# A nanobody against a Colubroidea DUF4939 domain

The surface covered by this nanobody lay on the DUF4939 domain-containing protein from Colubroidea. It was made of short helices and neighbouring loops, with acidic and polar side chains beside a largely nonpolar stretch. All structures and binding effects described here were computed by prediction, and none was measured in a laboratory.

Target sequence: MDQLRADNAQLSQQVALLTAQVAQMQAACPHHKCPVAVPDKFDGSLAQFPAFFGQCHLYMSLWPVDFPTDQDKVGFLISLLSGSAARWATPLLTQPNQVLDNYGEFCCQFRAMFEDPV

Starting nanobody: AVQLQASGGGFVQPGGSLRLSCAASGFPISHFNMGWFRQAPGKEREFVSAILILGDSTYYADSVKGRFTISRDNSKNTVYLQMNSLRAEDTATYYCARLRNSVNLGDITPSSVDVWGQGTQVTVSS

Folding the sequences together gives this model.
């Protein structure tokens, strides 16, 4: 009984130490100067869409504090568009719509345009 | 903390030029629509210019079109407003702003702003 309580206290101290170390590592990647490579720009290629979409979600999952709202997430994806993908997104920015406030809805429309239906 | 610090205001004669700078911290300007507003004494804040995330597409209020140029330097995380052919009517406090993503760029008002910067005074004396 007393040995199990001592082991739990030691593990709790180790968790606290590791938690502090993770927080320190995360602080070393400033919001606008993250050392992890940003995904390559997406030009609308259907063949490249799965890799691009997956890389964006991986990137955001590594730095969730940098993406606190749907607007932050949508802005990030839009910033990486070029070619026909940029031309597709331009009307969304220049017209009143709710799509850009909802990451799920934005992704739904993005997949509908560029994801291979097969 | 998200902050926008505008600078470069001052006193200028009619027909002169100024360049305003807006240094952003706490977020990358490349991920957001950015803009400038201005407020003359006794008036409401009014839209001046915007630059979009995509392709750096730019938009201007009719009163400044052809005289003002918005730009940004993502490596410096800074937005600029080059103001040429200044008129007395351009006298105002100028505010840098981060815009909401869901704004209609044909109807940009102060309610379209997500984050306001501190203002910088521009005075055009005739």
């Amino acid at each position: 009984m007393d040995q199990l309580r001592a082991d739990n206290a030691q593990l709790s101290q180790q968790v606290a130490l590791l938690t502090a170390q993770v927080a320190q590592m995360q602080a070393a990647c400033p919001h606008h100067k993250c050392p992890v490579a940003v995904p390559d720009k997406f030009d609308g290629s259907l063949a490249q869409f799965p890799a691009f979409f997956g890389q964006c979600h991986l990137y955001m999952s590594l730095w969730p504090v940098d993406f606190p709202t749907d607007q932050d997430k949508v802005g990030f994806l839009i910033s990486l568009l070029s070619g026909s993908a940029a031309r597709w997104a331009t009307p969304l920015l220049t017209q009143p719509n709710q799509v850009l406030d909802n990451y799920g809805e934005f992704c739904c429309q993005f997949r509908a345009m560029f994801e291979d239906p097969v | 903390a998200v902050q926008l610090q505008a600078s470069g205001g001052g006193f200028v004669q009619p027909g002169g030029s100024l360049r305003l700078s807006c240094a952003a911290s706490g977020f990358p300007i490349s991920h957001f629509n950015m803009g400038w507003f201005r407020q003359a004494p006794g008036k409401e804040r009014e839209f001046v210019s915007a630059i979009l995330i995509l392709g750096d597409s730019t938009y201007y209020a009719d009163s400044v079109k052809g005289r003002f140029t918005i730009s940004r330097d993502n490596s410096k995380n800074t937005v600029y407003l080059q103001m040429n052919s200044l008129r007395a009517e351009d006298t105002a406090t100028y505010y840098c702003a981060r815009l909401r993503n869901s704004v209609n760029l044909g109807d940009i008002t102060p309610s379209s702003v997500d984050v306001w910067g501190q203002g910088t005074q521009v005075t055009v004396s005739s």

Numbering runs sequentially along each chain and follows no antibody scheme. In the starting model, the binder's CDR1 loop placed P28 against target H32, H31 against G75 and F76, and F32 against D72. In CDR2, I53 and L54 together covered target I78, S79, A86 and L93. In CDR3, N101 met target Q71 and L100, while N104 and L105 rested on P96 and T94, respectively.

Each step made one or two replacements in the best design so far and was compared with it.

## 1. R100Q

Judged against the starting design, the R100Q variant's predicted hold on the target was far looser. The CDR3 arginine had only grazed target Q71, yet with glutamine the nanobody could not be placed reliably. So slight a contact did not explain the loss, although the arginine's charge may have suited the acidic surface nearby. The starting design was kept.

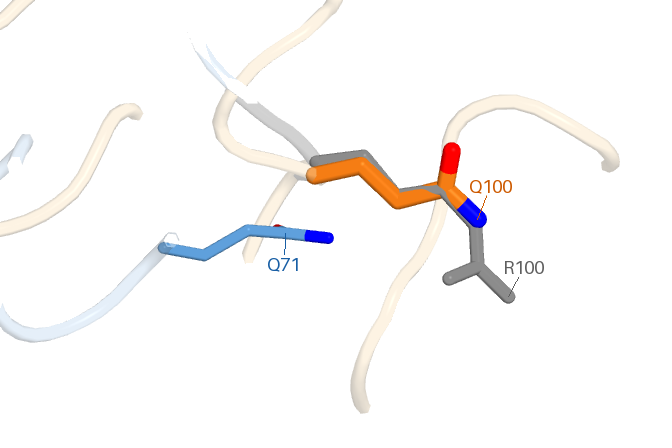
R100Q overlaid on the earlier pose near target Q71, with the old side chain in gray, the new one in orange and the target in blue. Dashes in these pictures mark polar contacts in a single prediction; the text goes by what most predictions agree on, which may be fewer bonds.

## 2. S30T and L54H

The predicted change in binding for S30T with L54H was a large decrease. Binder S30, in CDR1, had scarcely reached target S79, whereas L54 had nestled against I78, A86 and L93. The variant had no dependable binding position and was set aside. A polar histidine plausibly suited that nonpolar patch poorly, but its effect could not be separated from the threonine's.

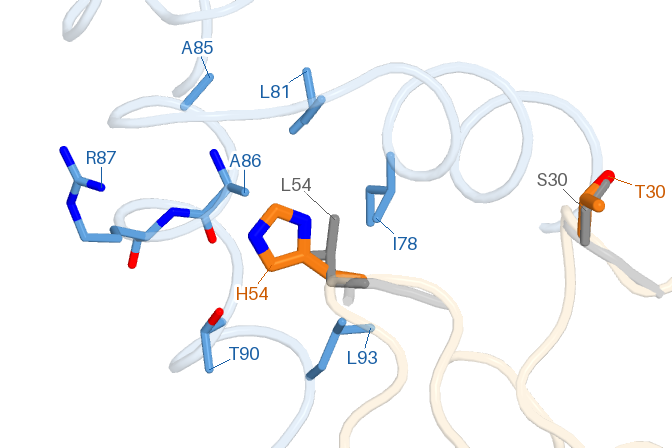
L54H and S30T overlaid on the earlier pose, with target residues including I78, A86, T90 and L93.

## 3. H31V and L54G

With H31V and L54G, modelled binding weakened sharply. Binder H31 had lain on target G75 and F76, and L54 on the nonpolar patch. Valine removed a ring capable of hydrogen bonding, and glycine removed a side chain altogether. Either could have been responsible, and the complex was too uncertain to show new contacts. Neither was kept.

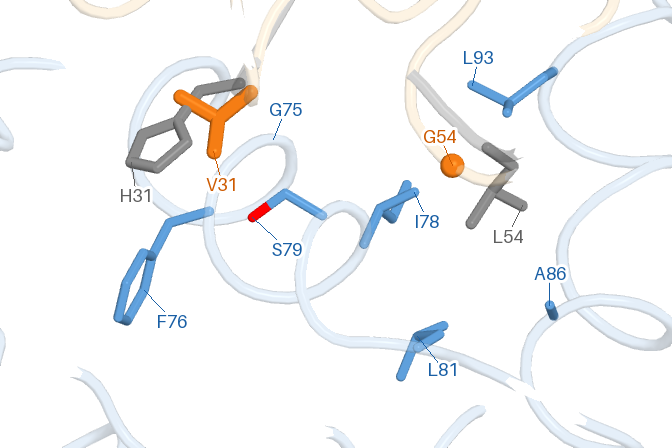
H31V and L54G overlaid on the earlier pose, with target residues including G75, F76, I78 and L93.

## 4. P28R and F32Y

Relative to the starting design, the variant with P28R and F32Y was predicted to bind better. Where proline had touched target H32, arginine lay against the acidic D66. Tyrosine preserved the ring's contact with target D72, added a hydrogen bond to it and reached Q71. Binder H31 also gained a hydrogen bond to D72 and contact with F67, although I53, N101 and N104 gave up some contact.

A positive charge and a hydroxyl donor both appeared to complement these aspartates, but this step did not divide the credit. The pair was carried forward in the best design so far.

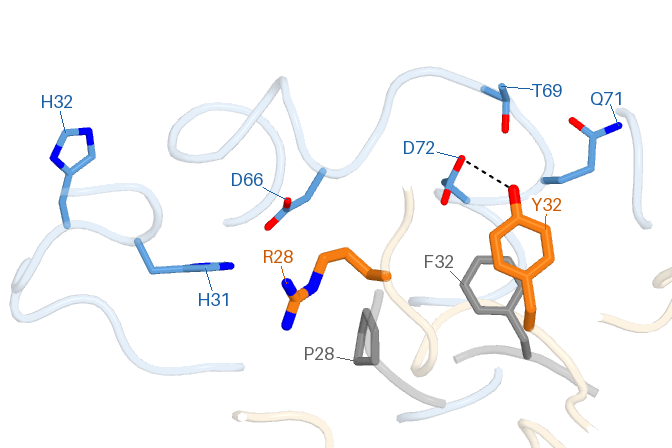
P28R and F32Y, with target residues including H32, D66, Q71 and D72.

## 5. Y32L and N104D

Against the best design so far, the variant carrying Y32L and N104D had a much looser computed hold. Leucine still touched target Q71 and D72 but could not hydrogen bond to the aspartate, and binder H31 lost its own bond to it. Position 104 stayed at the fringe, near target T94. The lost bonds were a likely cause, though the added negative charge may have contributed. Both replacements were dropped.

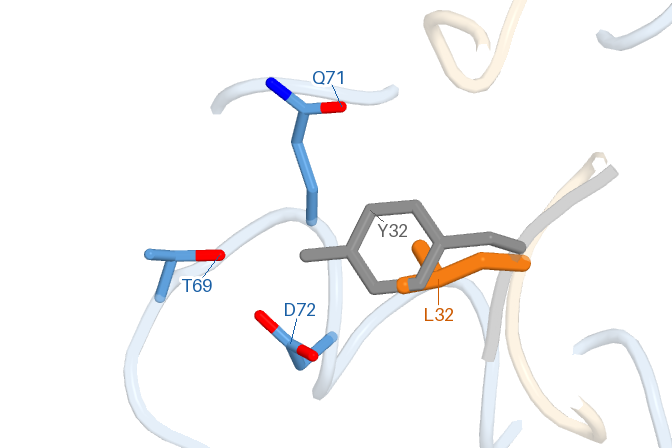
Y32L beside target T69, Q71 and D72.

## 6. R28S and Y32K

For R28S with Y32K, the expected effect was a steep fall in binding. Serine made no lasting contact where arginine had met target D66. Lysine formed a salt bridge with target D72, but the tyrosine's packing and binder H31's hydrogen bond to D72 disappeared. A new charge pair was apparently too little to offset these losses, and the variant was not kept.

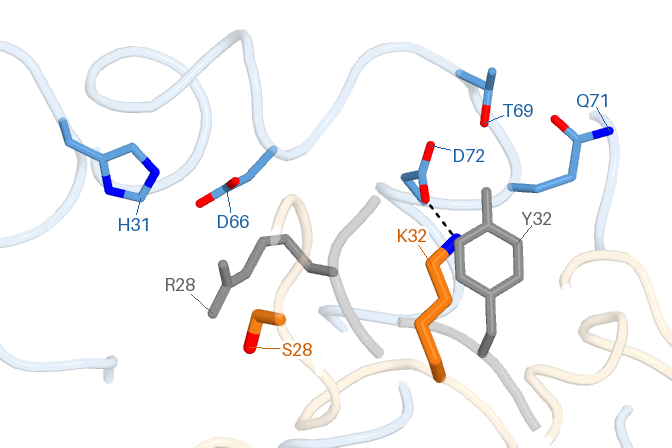
R28S and Y32K, with target residues including D66, Q71 and D72.

## 7. Y32G

With Y32G alone, predicted binding weakened greatly. Glycine kept none of the tyrosine's contacts with target Q71 and D72, and binder H31 again lost its hydrogen bond to D72. A new salt bridge from binder R98 to that aspartate did not compensate. The tyrosine, which was retained, seemed both to engage D72 and to help its neighbour do so.

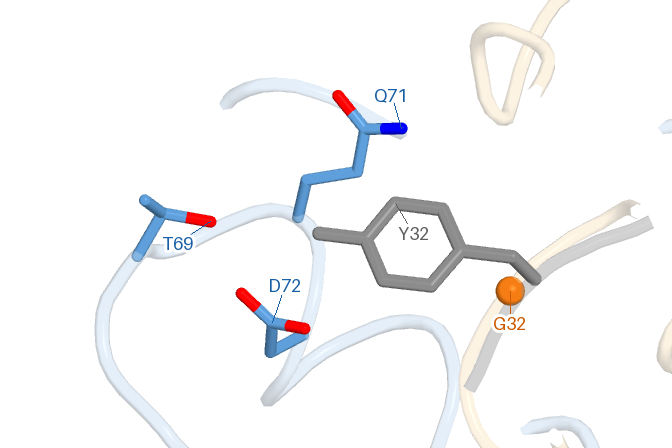
Y32G beside target T69, Q71 and D72.

## 8. H31V

Compared with the best design so far, H31V was expected to bind far worse. The binder's histidine had fitted among target D66, F67, D72 and F76, hydrogen bonding to D72 and to the backbone of D66. Valine touched only G75 and F76. Although binder R28 formed a salt bridge with D66, the site appeared to need the polar ring, and histidine stayed.

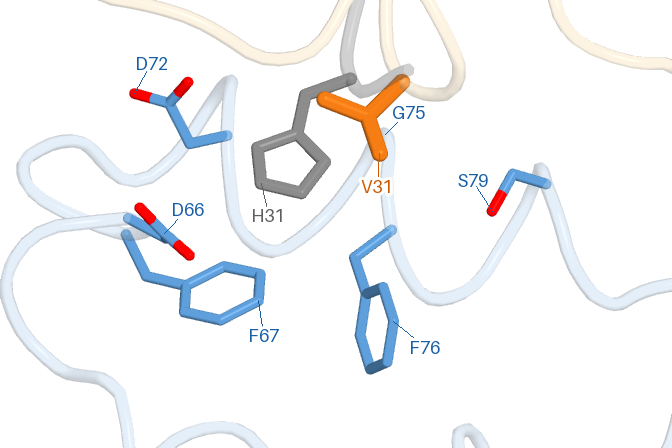
H31V among target D66, F67, D72, G75, F76 and S79.

## 9. L54F and N104G

The modelled hold of the variant with L54F and N104G was looser than that of the best design so far. Phenylalanine kept leucine's contacts with target I78, A86, T90 and L93 and added A89, while glycine only skimmed target residues L93 to P96. Contacts shifted elsewhere too, with binder N101 leaving target L100. Crowding by the ring or a more flexible CDR3 could have been responsible, but the contacts did not settle the matter. Neither replacement was kept.

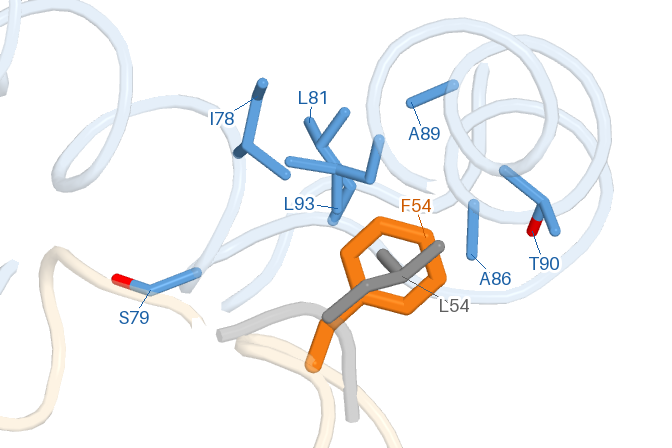
L54F, with target residues including I78, A86, A89, T90 and L93.

## 10. H31I

The computed change for H31I was a large decrease in binding. Isoleucine lay against target D72, G75 and F76 but lacked histidine's hydrogen bonds. New polar links from binder R28 to target Y59 and D66 did not make up the difference. As with valine, nonpolar packing seemed an inadequate substitute, so H31 remained.

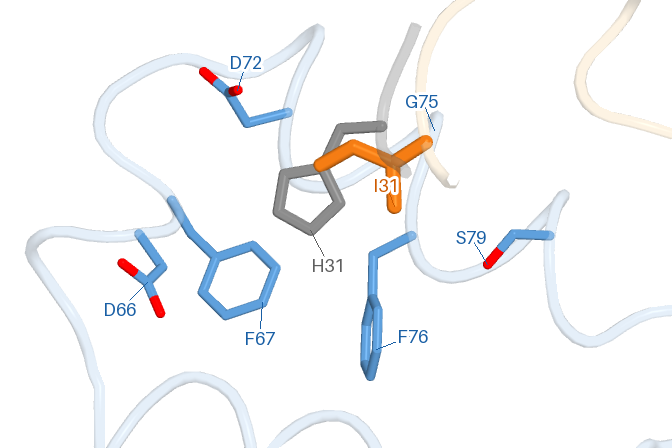
H31I among target D66, F67, D72, G75, F76 and S79.

## 11. I53L

With I53L, predicted binding improved. The CDR2 isoleucine had touched target G75, I78 and L93. Leucine touched G75 and I78, and its neighbour L54 lost contact with I78. These contacts did not account for the gain, though moving the side chain's branch farther from the backbone may have eased the fit against the helix. This variant became the best design so far, carrying R28, Y32 and L53.

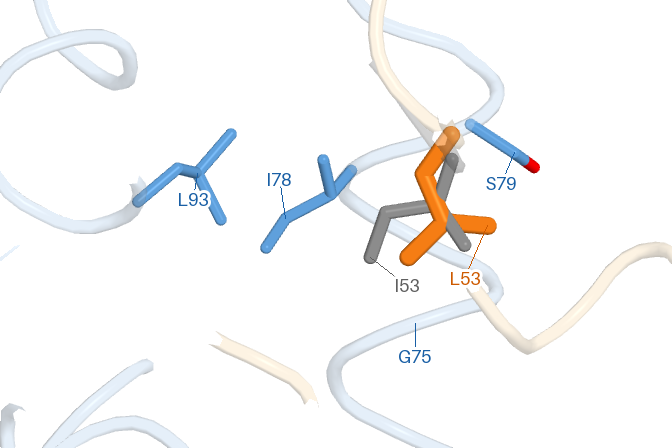
I53L beside target G75, I78, S79 and L93.

## 12. H31L and S102T

Relative to that design, H31L with S102T was predicted to bind far worse. Binder S102, in CDR3, had rested on target L93 and hydrogen bonded to the backbone of Q95. The variant gave no trustworthy arrangement of the two proteins and was discarded. Losing histidine's bonds to target D66 and D72 would fit the earlier results, but threonine's extra methyl group could also have interfered.

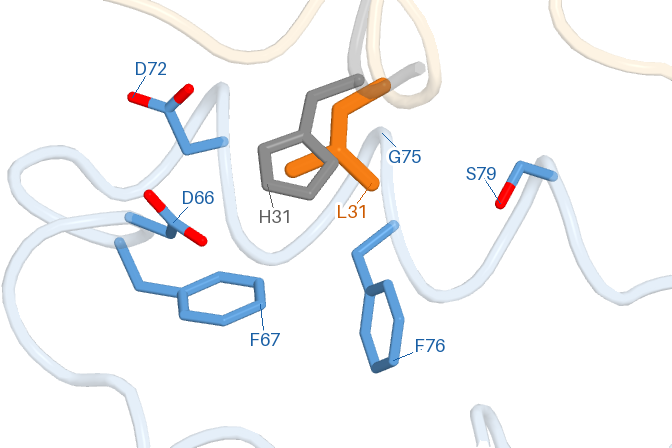
H31L overlaid on the earlier pose, with target residues including D66, F67, D72 and F76.

## 13. L53Y and S102T

The variant with L53Y and S102T had a far looser predicted hold than the best design so far. Both replacements added bulk, one where leucine had met target G75 and I78, the other where serine had met L93 and Q95. Either site might have been too tight, but no reliable complex emerged to show which. Binder L53 and S102 were retained.

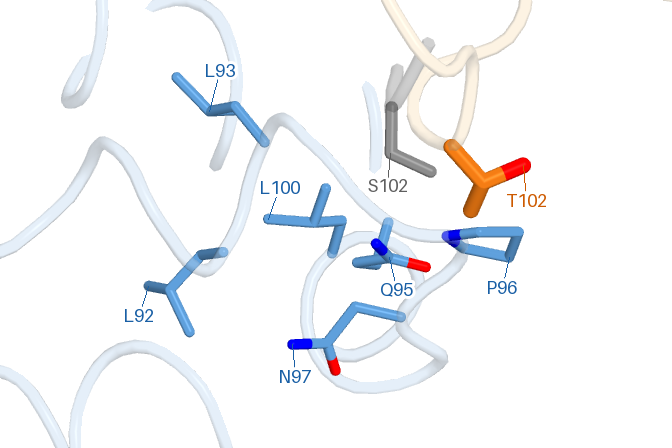
S102T overlaid on the earlier pose, with target residues including L93, Q95, P96 and N97.

## 14. R28P

For R28P, a return to the starting residue, the modelled change was a large drop in binding. Proline still touched target D66, so contact alone did not explain the result. Arginine's attraction to the aspartate may have mattered, or proline may have constrained CDR1 unfavourably. This single replacement indicated that R28 contributed in its own right, and the arginine stayed.

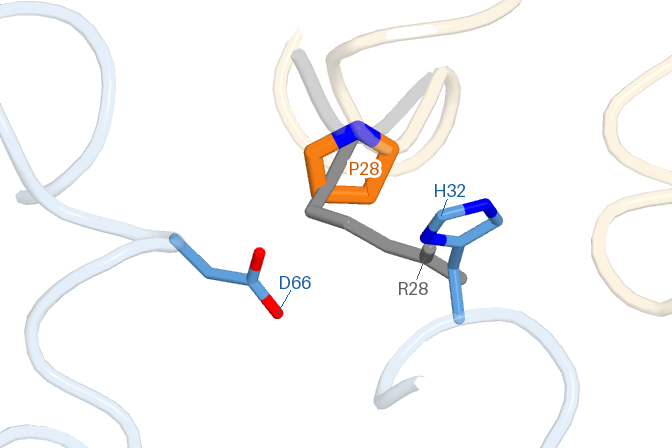
R28P beside target H32 and D66.

## 15. H31I

With H31I, now in the design containing L53, computed binding weakened severely. Isoleucine again met target D72, G75 and F76 without histidine's hydrogen bonds. Binder N101 and S102 also lost bonds to the target backbone at L100 and Q95. The preference for histidine thus held with either residue at position 53, and the replacement was dropped.

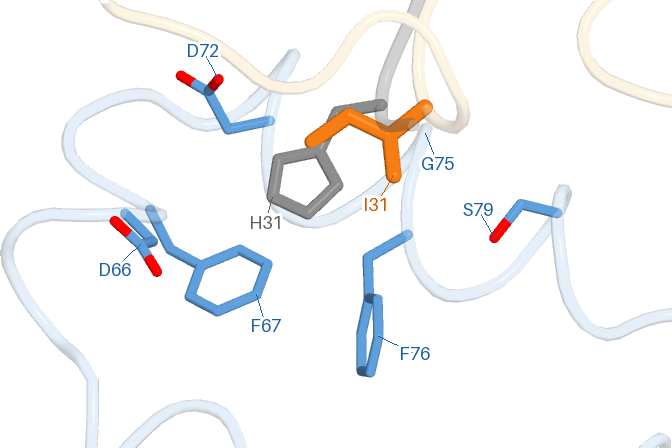
H31I, with target D66, F67, D72, G75, F76 and S79 drawn around it.

## 16. H31L and Y32F

Beside the best design so far, H31L with Y32F was expected to bind much worse. Both original side chains had hydrogen bonded to target D72, and the replacements kept similar bulk without the polar groups. The nanobody's placement became uncertain, as might be expected if the aspartate needed those partners, though the hydroxyl's own share was not isolated. Neither replacement was carried forward.

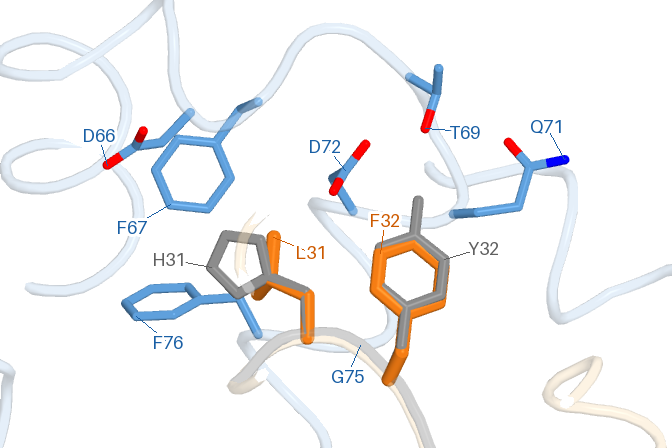
H31L and Y32F overlaid on the earlier pose, with target residues including D66, Q71, D72 and F76.

## 17. L54W and S102M

The predicted grip of the variant with L54W and S102M was far looser, and it was set aside. Leucine had covered target A86, T90 and L93, and serine had bonded to the backbone of Q95. Tryptophan may have been too large, and methionine had no hydroxyl to preserve that bond. Without a credible model of the complex, both explanations remained tentative.

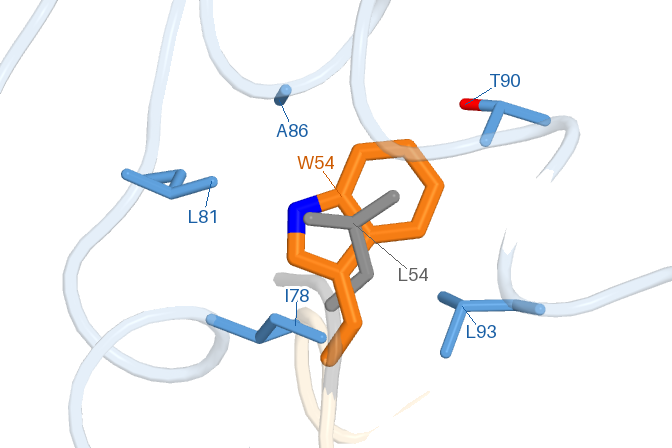
L54W overlaid on the earlier pose near target I78, L81, A86, T90 and L93.

## 18. N104S and L105P

The predicted change for N104S with L105P was an increase in binding. Serine, like asparagine before it, only brushed target T94, and proline touched T94 more lightly than leucine had. Binder L54 regained target I78 as L53 lost it, and N101 no longer lay against Q71. The contacts offered no clear explanation. Proline may have steadied CDR3, but neither replacement was tested alone, and both were kept.

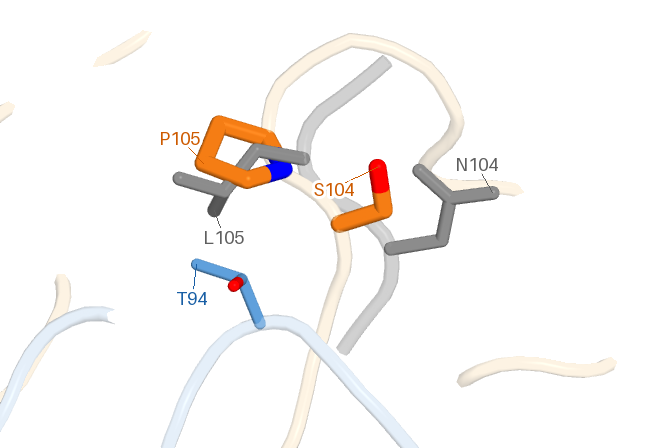
N104S and L105P beside target T94.

## The resulting design and what the target favored

The best design overall carried P28R, F32Y, I53L, N104S and L105P. It was predicted to bind far better than the start, and its interface was modelled with confidence.

Final nanobody: AVQLQASGGGFVQPGGSLRLSCAASGFRISHYNMGWFRQAPGKEREFVSAILLLGDSTYYADSVKGRFTISRDNSKNTVYLQMNSLRAEDTATYYCARLRNSVSPGDITPSSVDVWGQGTQVTVSS

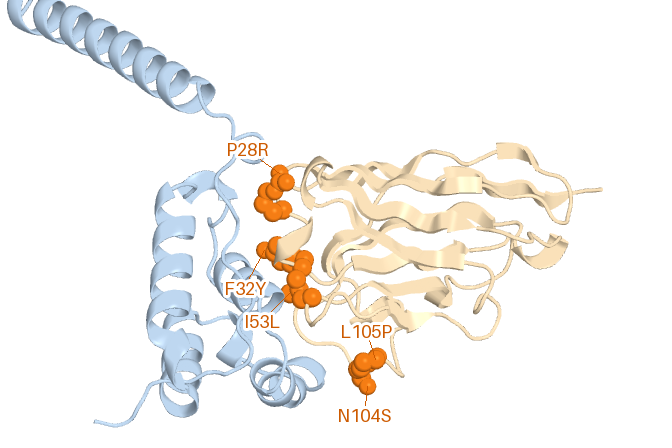
The whole final complex, with the target in pale blue, the binder in pale orange and side chains that differ from the start as orange spheres.

The predictions favored a CDR1 that combined packing with polar complementarity around target D66 and D72. This meant arginine at binder position 28 beside D66, histidine at 31 bonding to D72 and the D66 backbone, and tyrosine at 32 also bonding to D72. Aliphatic residues at 31, glycine at 32 and proline at 28 each carried a large predicted cost.

In CDR2, they favored medium-sized nonpolar side chains, with leucine at 53 over target G75 and leucine at 54 against I78, A86 and L93. Variants with aromatic residues at either position, or glycine at 54, fared worse, though always alongside another replacement.

In CDR3, the favored design hydrogen bonded through N101 to target D101, through S102 to the Q95 backbone, and through the V103 backbone to that of L93. Serine and proline together suited the margin at 104 and 105. The predictions argued against exchanging binder R100 for glutamine, despite its slight contact, and, on the weaker evidence of paired replacements, against enlarging S102.